# Substitutions in a minibinder against a VOC family protein

The target was a VOC family protein from Aurantimonadaceae.

Target sequence: MAPQIEGVLETCLYVDDLMAATDFYRNVLGLKPIFSESRMAVYELGPASVLILFVKGATLEPVETPGGTIPPHDAGGAIHVAFAVAEESLPKWRARFDQFAITVASEVTWKQGGTSLYLHDPSGNLVELATPGLWPNYPRRLR

Starting minibinder: GEPKEYNKEDYKFYNPYLALAQKEYSTAQRDKGLSAAERRKHLEKARGYLQEILDYEKAKGLDDERNDRVADIHEYYDKVSKLLQ

Computed backbone of the complex, before any changes:
């Protein structure tokens, strides 16, 4: 039988430039930075979870470490990510995006429950803020 | 006191100039077909767009690096300027 995966440790996006991406992810979305360098930046997403932003084209070569080799990786096109947000925070998110002159590309109210706000980051990745209800393991809490 | 905060009109200026600077900077760093002169031209454009933001911030009394956005633009400008030296 397969051993258990305990969660998603790293969510990775590919961006055109870290300075503009920092403006979106740190300054607009309020994510806490952990680490940055010329090719990547890492943000805290909660317990045992991080967002990693890689500069497009900067990860095409293997990286040698004292402990081994990291194989190359890359991505094309727009990548999609969804962040979980509290239902009660949704009006504050709408006000923040309006204040920052950030376009909300779409809003969806799901039949199963929950609301999603869709935005584009500066590199064209599709960023979603989703309140509880959409997935069976992400239910609305009413108690 | 507290640093003066950006209003919505300030972000309407800031957002497109940052996007233009990013485009030029990214081209200079990633396009392997560029000559040294072409790469420099893109970096000079990126710095020009960042200068527009810095000038706007000064004119509006927003130029205070306790604001992370202001500090970020100064850092970006310095980074590009170093590449042009």
């Amino acid at each position: 039988m397969a051993p258990q995966i305990e969660g998603v440790l790293e969510t990775c996006l590919y961006v055109d430039d870290l300075m503009a991406a920092t403006d979106f992810y740190r300054n607009v979305l309020g994510l806490k930075p952990i680490f940055s360098e010329s090719r990547m930046a890492v943000y805290e997403l909660g317990p045992a979870s991080v967002l990693i932003l890689f500069v497009k084209g900067a990860t095409l070569e293997p990286v040698e470490t004292p402990g081994g080799t990291i194989p190359p990786h890359d991505a094309g096109g727009a990548i999609h990510v969804a962040f979980a947000v509290a239902e009660e925070s949704l009006p504050k998110w709408r006000a923040r995006f309006d204040q920052f002159a950030i376009t909300v590309a779409s809003e969806v109210t799901w039949k199963q429950g929950g609301t999603s706000l869709y935005l584009h980051d500066p590199s064209g990745n599709l960023v979603e803020l989703a309140t509880p209800g959409l997935w069976p393991n992400y239910p609305r809490r009413l108690r | 006191g507290e640093p003066k905060e950006y209003n919505k009109e300030d972000y309407k200026f800031y957002n497109p100039y940052l996007a233009l600077a990013q485009k030029e900077y990214s081209t200079a760093q990633r396009d392997k077909g560029l000559s040294a002169a072409e790469r420099r031209k893109h970096l000079e454009k990126a710095r020009g767009y960042l200068q527009e933001i810095l000038d706007y911030e000064k004119a509006k009394g927003l130029d205070d690096e306790r604001n992370d956005r202001v500090a970020d633009i100064h850092e970006y400008y310095d980074k590009v300027s170093k590449l042009l030296q």

All structures and binding outcomes here are predictions, with no experimental measurements behind them.

## Round 1: Y14L, S26D, R30K and R69M

Together, Y14L, S26D, R30K and R69M were predicted to be strongly deleterious, so the starting sequence remained the working design. Binder Tyr14 had hydrogen-bonded to target Asp23, while binder Arg69 and Arg30 had formed salt bridges with target Asp23 and Asp16, respectively. Leucine and methionine cannot replace those bonds to Asp23, and S26D added a negative charge near Asp16. Either effect could have hurt, but the variant had no reliable bound structure, and no single substitution could be blamed.

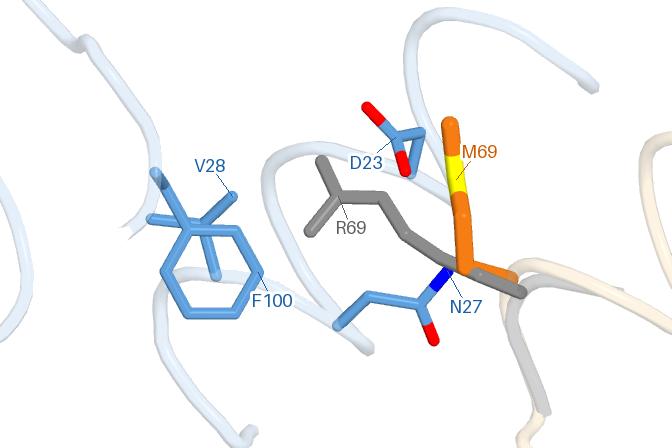
R69M is shown with the old side chain in gray, the new one in orange, and target Asp23, Asn27, Val28 and Phe100 in blue. These views use one predicted model apiece and draw its polar contacts as dashes; the text goes by what most predictions agree on, which may be fewer bonds.

## Round 2: L18N

L18N weakened predicted binding and was dropped. Leu18, on the binder's first helix, had rested against target Ala20 and Asp23, and with asparagine there the model could not place the binder with confidence. Asparagine is close to leucine in size, but its amide is costly to shield from water without hydrogen-bond partners. This spot probably suited a nonpolar side chain.

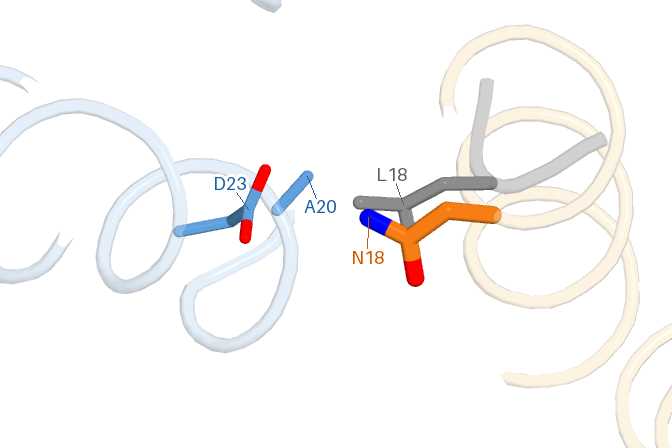
L18N is shown beside target Ala20 and Asp23.

## Round 3: R66P

R66P ranked far worse than the working design and was discarded. Binder Arg66 lay in a loop and had no consistent contact with the target, so a lost contact did not explain the result. The variant gave no dependable binding arrangement. Proline restricts the backbone and lacks an amide hydrogen, so it may have distorted the loop and displaced the nearby third helix.

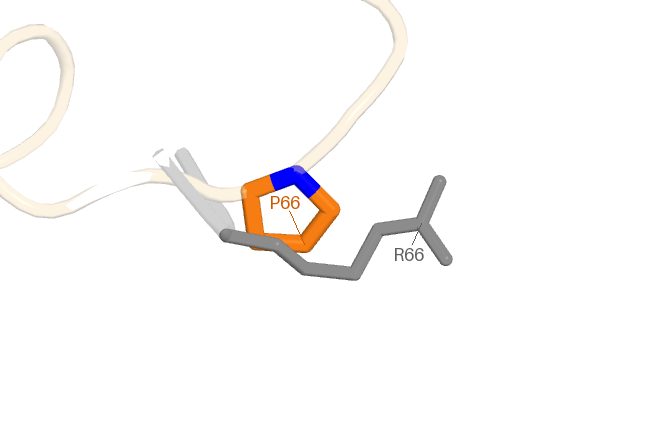
The R66P variant is overlaid on the earlier design's pose, with no target residue near enough to draw.

## Round 4: N7T

With N7T, the binder was much more likely to bind, by the model, and this variant became the working design. Binder position 7 sat in a loop just ahead of the first helix, where asparagine and threonine alike only grazed target Gln99. The contacts therefore left the gain unexplained. An effect of threonine's branched side chain on the local backbone was one possibility.

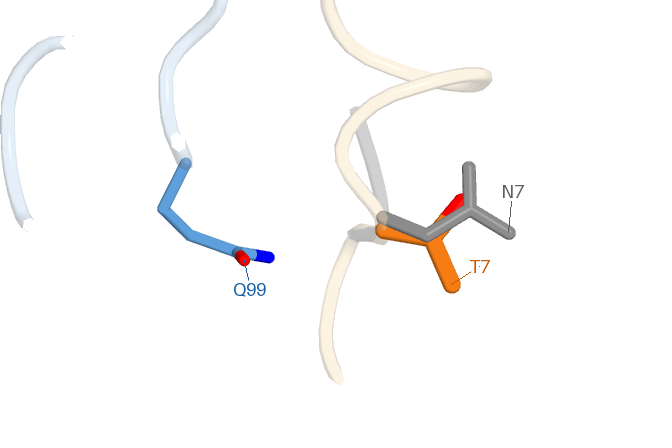
N7T is shown near target Gln99.

## Round 5: Y11M, L18H, Y25H and R30Y

The combination of Y11M, L18H, Y25H and R30Y scored far below the working design and was rejected. Along the binder's first helix, Tyr11, Leu18 and Tyr25 had lain against target Phe100, Asp23 and Asp17, respectively, and binder Arg30 had paired with target Asp16. No trustworthy complex emerged for the variant. A polar replacement for Leu18 echoed round 2, but the loss of arginine's charge or either tyrosine could also have contributed.

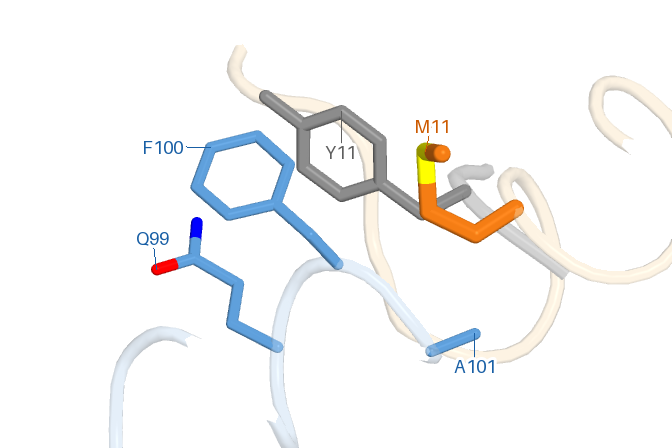
Y11M is shown with target Gln99, Phe100 and Ala101.

## Round 6: Y11N

Predicted binding was much stronger with Y11N, which joined N7T in the working design. Binder Asn11 kept the contact that tyrosine had made with target Phe100 and added a hydrogen bond to the backbone of target Gln99. A short amide can bond to exposed backbone at the end of a helix, which may explain its advantage here.

Contacts also shifted elsewhere. Binder Leu18 and Gln22 gained contact with target Met19, the glutamine bonding to its backbone. Meanwhile, binder Tyr14 lost its hold on target Asp23, and binder Asn15 lost its bond to the backbone of target Ala101. The smaller side chain may have let the whole helix settle differently.

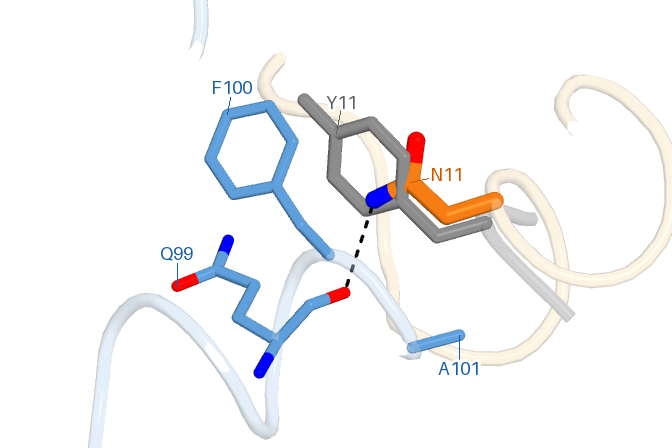
Y11N is shown against target Gln99, Phe100 and Ala101.

## Round 7: Q22S

Q22S was predicted to be neutral, and the working design kept its glutamine. On the binder's first helix, Gln22 had touched target Asp17 and Met19 and hydrogen-bonded to the backbone of Met19 and Ala20. The shorter serine bonded to Asp17 instead. Binder Leu18 also lost contact with Met19, binder Arg30 lost a salt bridge to Asp17, and binder Asp72 came near the similarly charged target Asp23. The new hydrogen bond may have offset these costs.

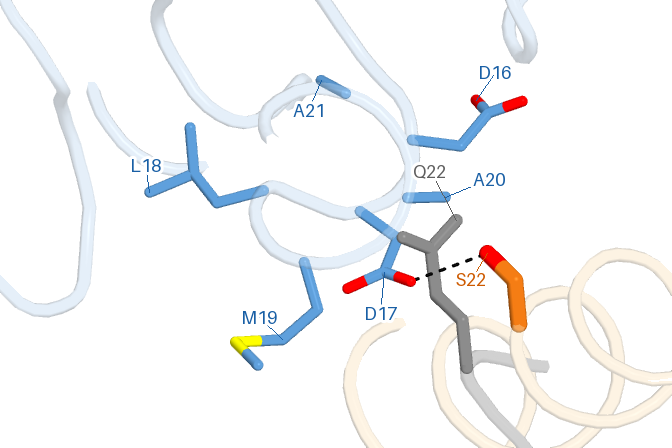
Q22S is shown with target Asp16, Asp17, Leu18, Met19, Ala20 and Ala21.

## Round 8: Q22S, S26V, R30K and D68Q

Made together, Q22S, S26V, R30K and D68Q ranked better, and all four were carried forward. Binder Ser22 again hydrogen-bonded to target Asp17. Binder Val26 gave up serine's bond to Asp17 but lay against both Asp16 and Asp17. Binder Lys30 bonded to the backbone of target Lys56, replacing arginine's contacts with target Asp17, Ser38 and Val55.

On the binder's third helix, Gln68 leaned on target Arg26, which aspartate had only brushed, and Glu75 reached target Met19. Binder Asn15 regained its bond to target Ala101, although binder Leu18 and Tyr25 lost some packing. Since Q22S alone had been neutral, the gain presumably needed at least one of the other substitutions, but their effects could not be separated.

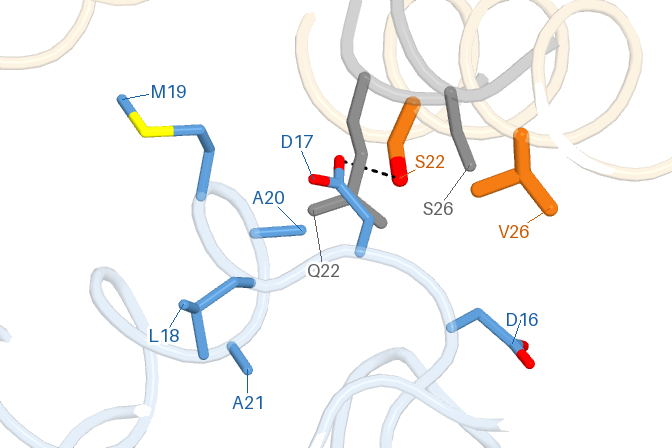
Q22S and S26V are shown along target Asp16, Asp17, Leu18, Met19, Ala20 and Ala21.

## Round 9: N11L

N11L made the design less likely to bind, by the model, so binder Asn11 stayed. Leucine still touched target Phe100, but its side chain could not hydrogen-bond to the backbone of target Gln99. A backbone hydrogen bond from binder Tyr6 to Gln99 also disappeared, as did the packing of binder Ser22 against target Asp17. Because leucine and asparagine are similar in size, this comparison suggested that position 11 benefited from the amide itself, beyond being smaller than tyrosine.

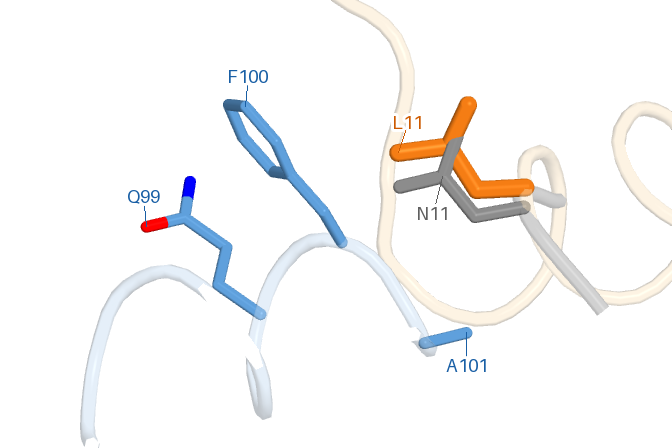
N11L is shown beside target Gln99, Phe100 and Ala101.

## Round 10: K79E

K79E left predicted binding essentially unchanged and was not adopted. Lys79, on the binder's third helix, had only skimmed target Met19, and glutamate made no lasting contact. Binder Ser22 and Tyr76 lost their packing against target Asp17 without evident cost. Tolerance of a charge reversal fitted a position at the rim of the interface.

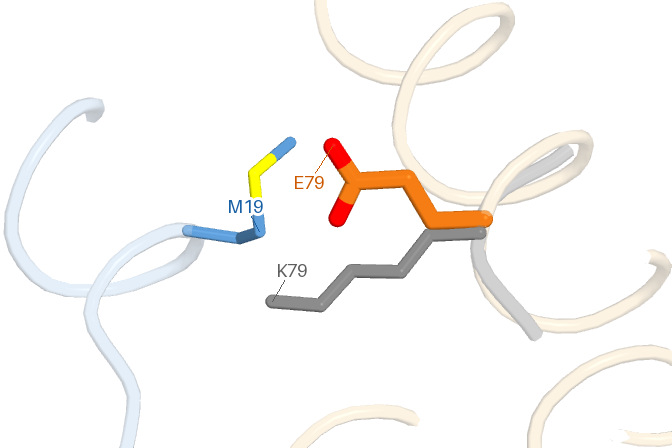
K79E is shown near target Met19.

## Round 11: E75S

E75S scored level with the working design, which stayed as it was. Binder Glu75 had rested on target Met19, whereas the shorter serine hardly reached it, and binder Tyr76 again lost its packing against target Asp17. The Glu75 contact had appeared with the gain in round 8, yet it seemed to contribute little by itself.

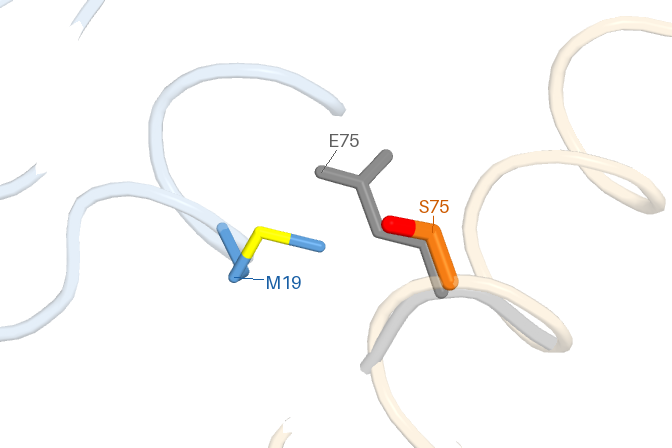
E75S is shown next to target Met19.

## Round 12: K8Y, N11Y, Y25N and K30N

The set K8Y, N11Y, Y25N and K30N was predicted to be deleterious and was not kept. Binder Tyr8 touched target Ala101 in place of lysine's salt bridge to target Asp98. Binder Tyr11 still met target Phe100, but the hydrogen bonds from binder positions 6 and 11 to target Gln99 were gone. Binder Asn25 scarcely reached target Asp17, and binder Asn30 lacked lysine's bond to target Lys56.

A restored bond between binder Tyr14 and target Asp23 did not compensate. Rounds 6 and 9 made the removal of Asn11 a plausible contributor, though this variant did not isolate it.

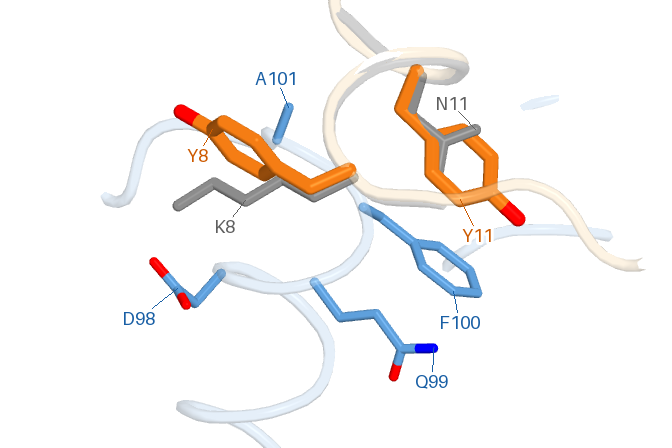
K8Y and N11Y are shown with target Asp98, Gln99, Phe100 and Ala101.

## Round 13: K8P

K8P ranked about the same as the working design and was set aside. Proline gave up the salt bridge between binder Lys8 and target Asp98 and sat against target Gln99, while binder Tyr76 lost its packing on target Asp17. Position 8 lay at the start of the first helix, where proline needs no amide hydrogen for helical bonding. That may explain why it was tolerated here, unlike at binder position 66.

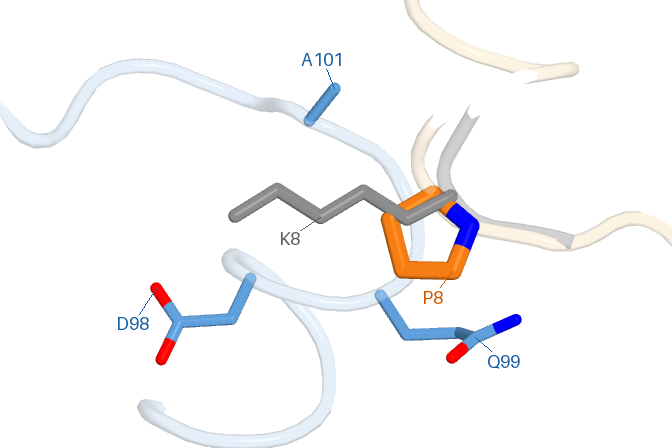
K8P is shown beside target Asp98, Gln99 and Ala101.

## Round 14: Y25F

The model rated Y25F neutral, and tyrosine was retained. Tyr25, on the binder's first helix, had lain against target Asp17, while phenylalanine, which lacks the hydroxyl, made only glancing contact. Neither the hydroxyl nor the closer fit appeared important.

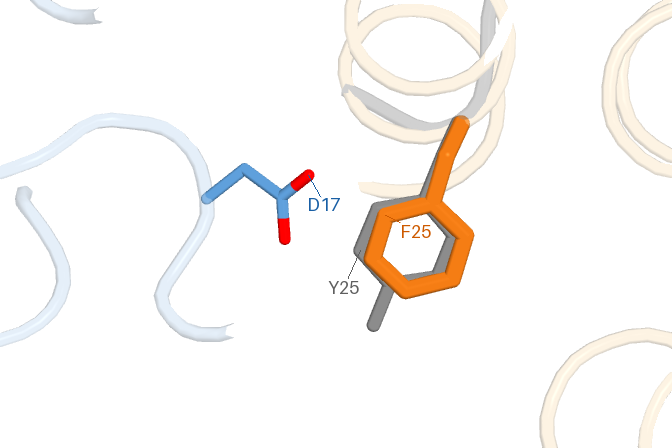
Y25F is shown with target Asp17.

## Round 15: Y14H

Predicted binding was about the same with Y14H, which was not carried forward. In the working design, binder Tyr14 was only marginally in contact with target Asp23, and histidine was no different. Its original hydrogen bond had been lost in round 6, so there was probably little left to disrupt.

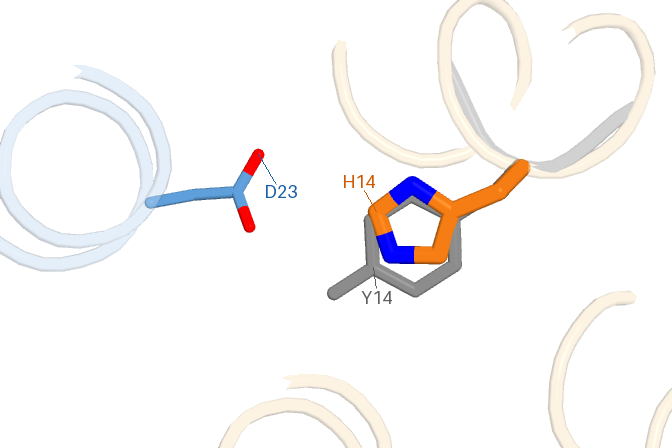
Y14H is shown near target Asp23.

## Round 16: K8I

K8I scored on a par with the working design, and binder Lys8 remained. Like proline, isoleucine exchanged the salt bridge with target Asp98 for contact with target Gln99. Two different uncharged replacements thus suggested that the bridge was dispensable, perhaps because exposed charges are already well stabilized by water.

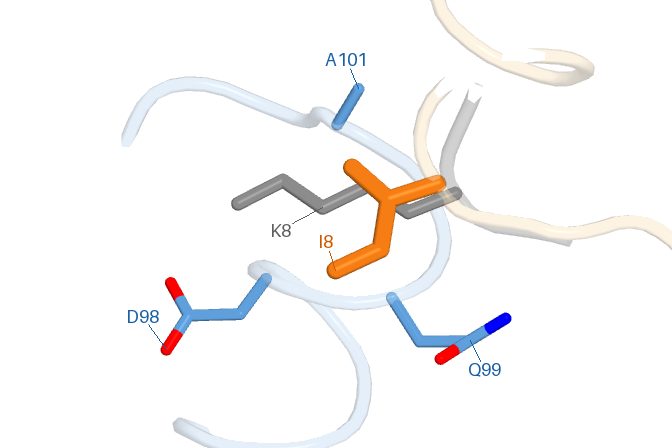
K8I is shown with target Asp98, Gln99 and Ala101.

## Round 17: K12L

K12L made no appreciable difference to predicted binding and was left out. On the binder's first helix, leucine settled against target Ala101, which Lys12 had only brushed, while binder Tyr76 lost its packing against target Asp17. The added nonpolar contact may have been too small to matter, or was offset by that loss.

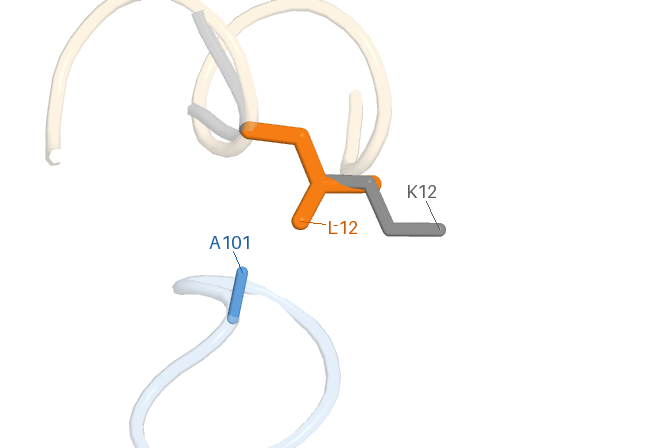
K12L is shown beside target Ala101.

## The final design

The best design was the one from round 8, which carried N7T, Y11N, Q22S, S26V, R30K and D68Q. It ranked far better than the start, and its interface was predicted with confidence.

Final minibinder: GEPKEYTKEDNKFYNPYLALASKEYVTAQKDKGLSAAERRKHLEKARGYLQEILDYEKAKGLDDERNQRVADIHEYYDKVSKLLQ

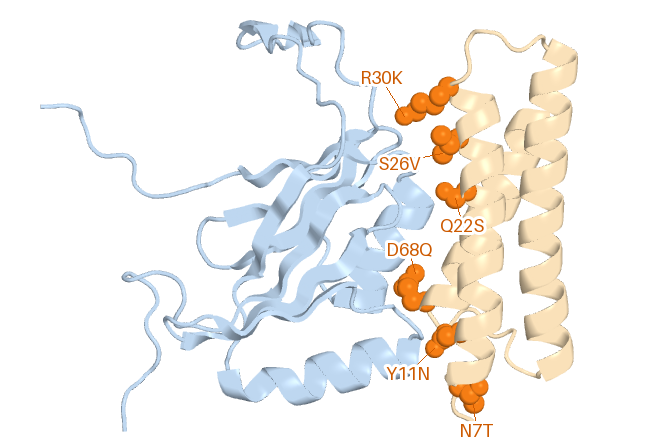
The final complex is shown with the target in pale blue, the binder in pale orange, and side chains that differ from the start as orange spheres.

## What this target wants from a binder

The predictions favored short amides facing the target backbone from Gln99 to Ala101, supplied by binder Asn11 and Asn15. The evidence was clearest at position 11, where asparagine outranked both tyrosine and leucine. They also favored nonpolar leucine at binder position 18, against target Asp23, and threonine at binder position 7, for reasons the contacts did not reveal.

Around target Asp16 and Asp17, the preferred binder offered hydroxyls from Ser22 and Tyr76 and compact packing from Val26, with its Lys30 reaching the backbone of target Lys56. Binder Arg69 and Asp72 supplied opposite charges to target Asp23 and Arg26. None of these was shown to help individually, and glutamine had served as well as serine at position 22.

Binder positions 8, 12, 14, 25, 75 and 79 tolerated the single substitutions tried. The predictions argued against losing the amide at binder position 11, making position 18 polar, or placing proline at position 66. Less certainly, they disfavored removing several polar partners of the target's aspartates at once.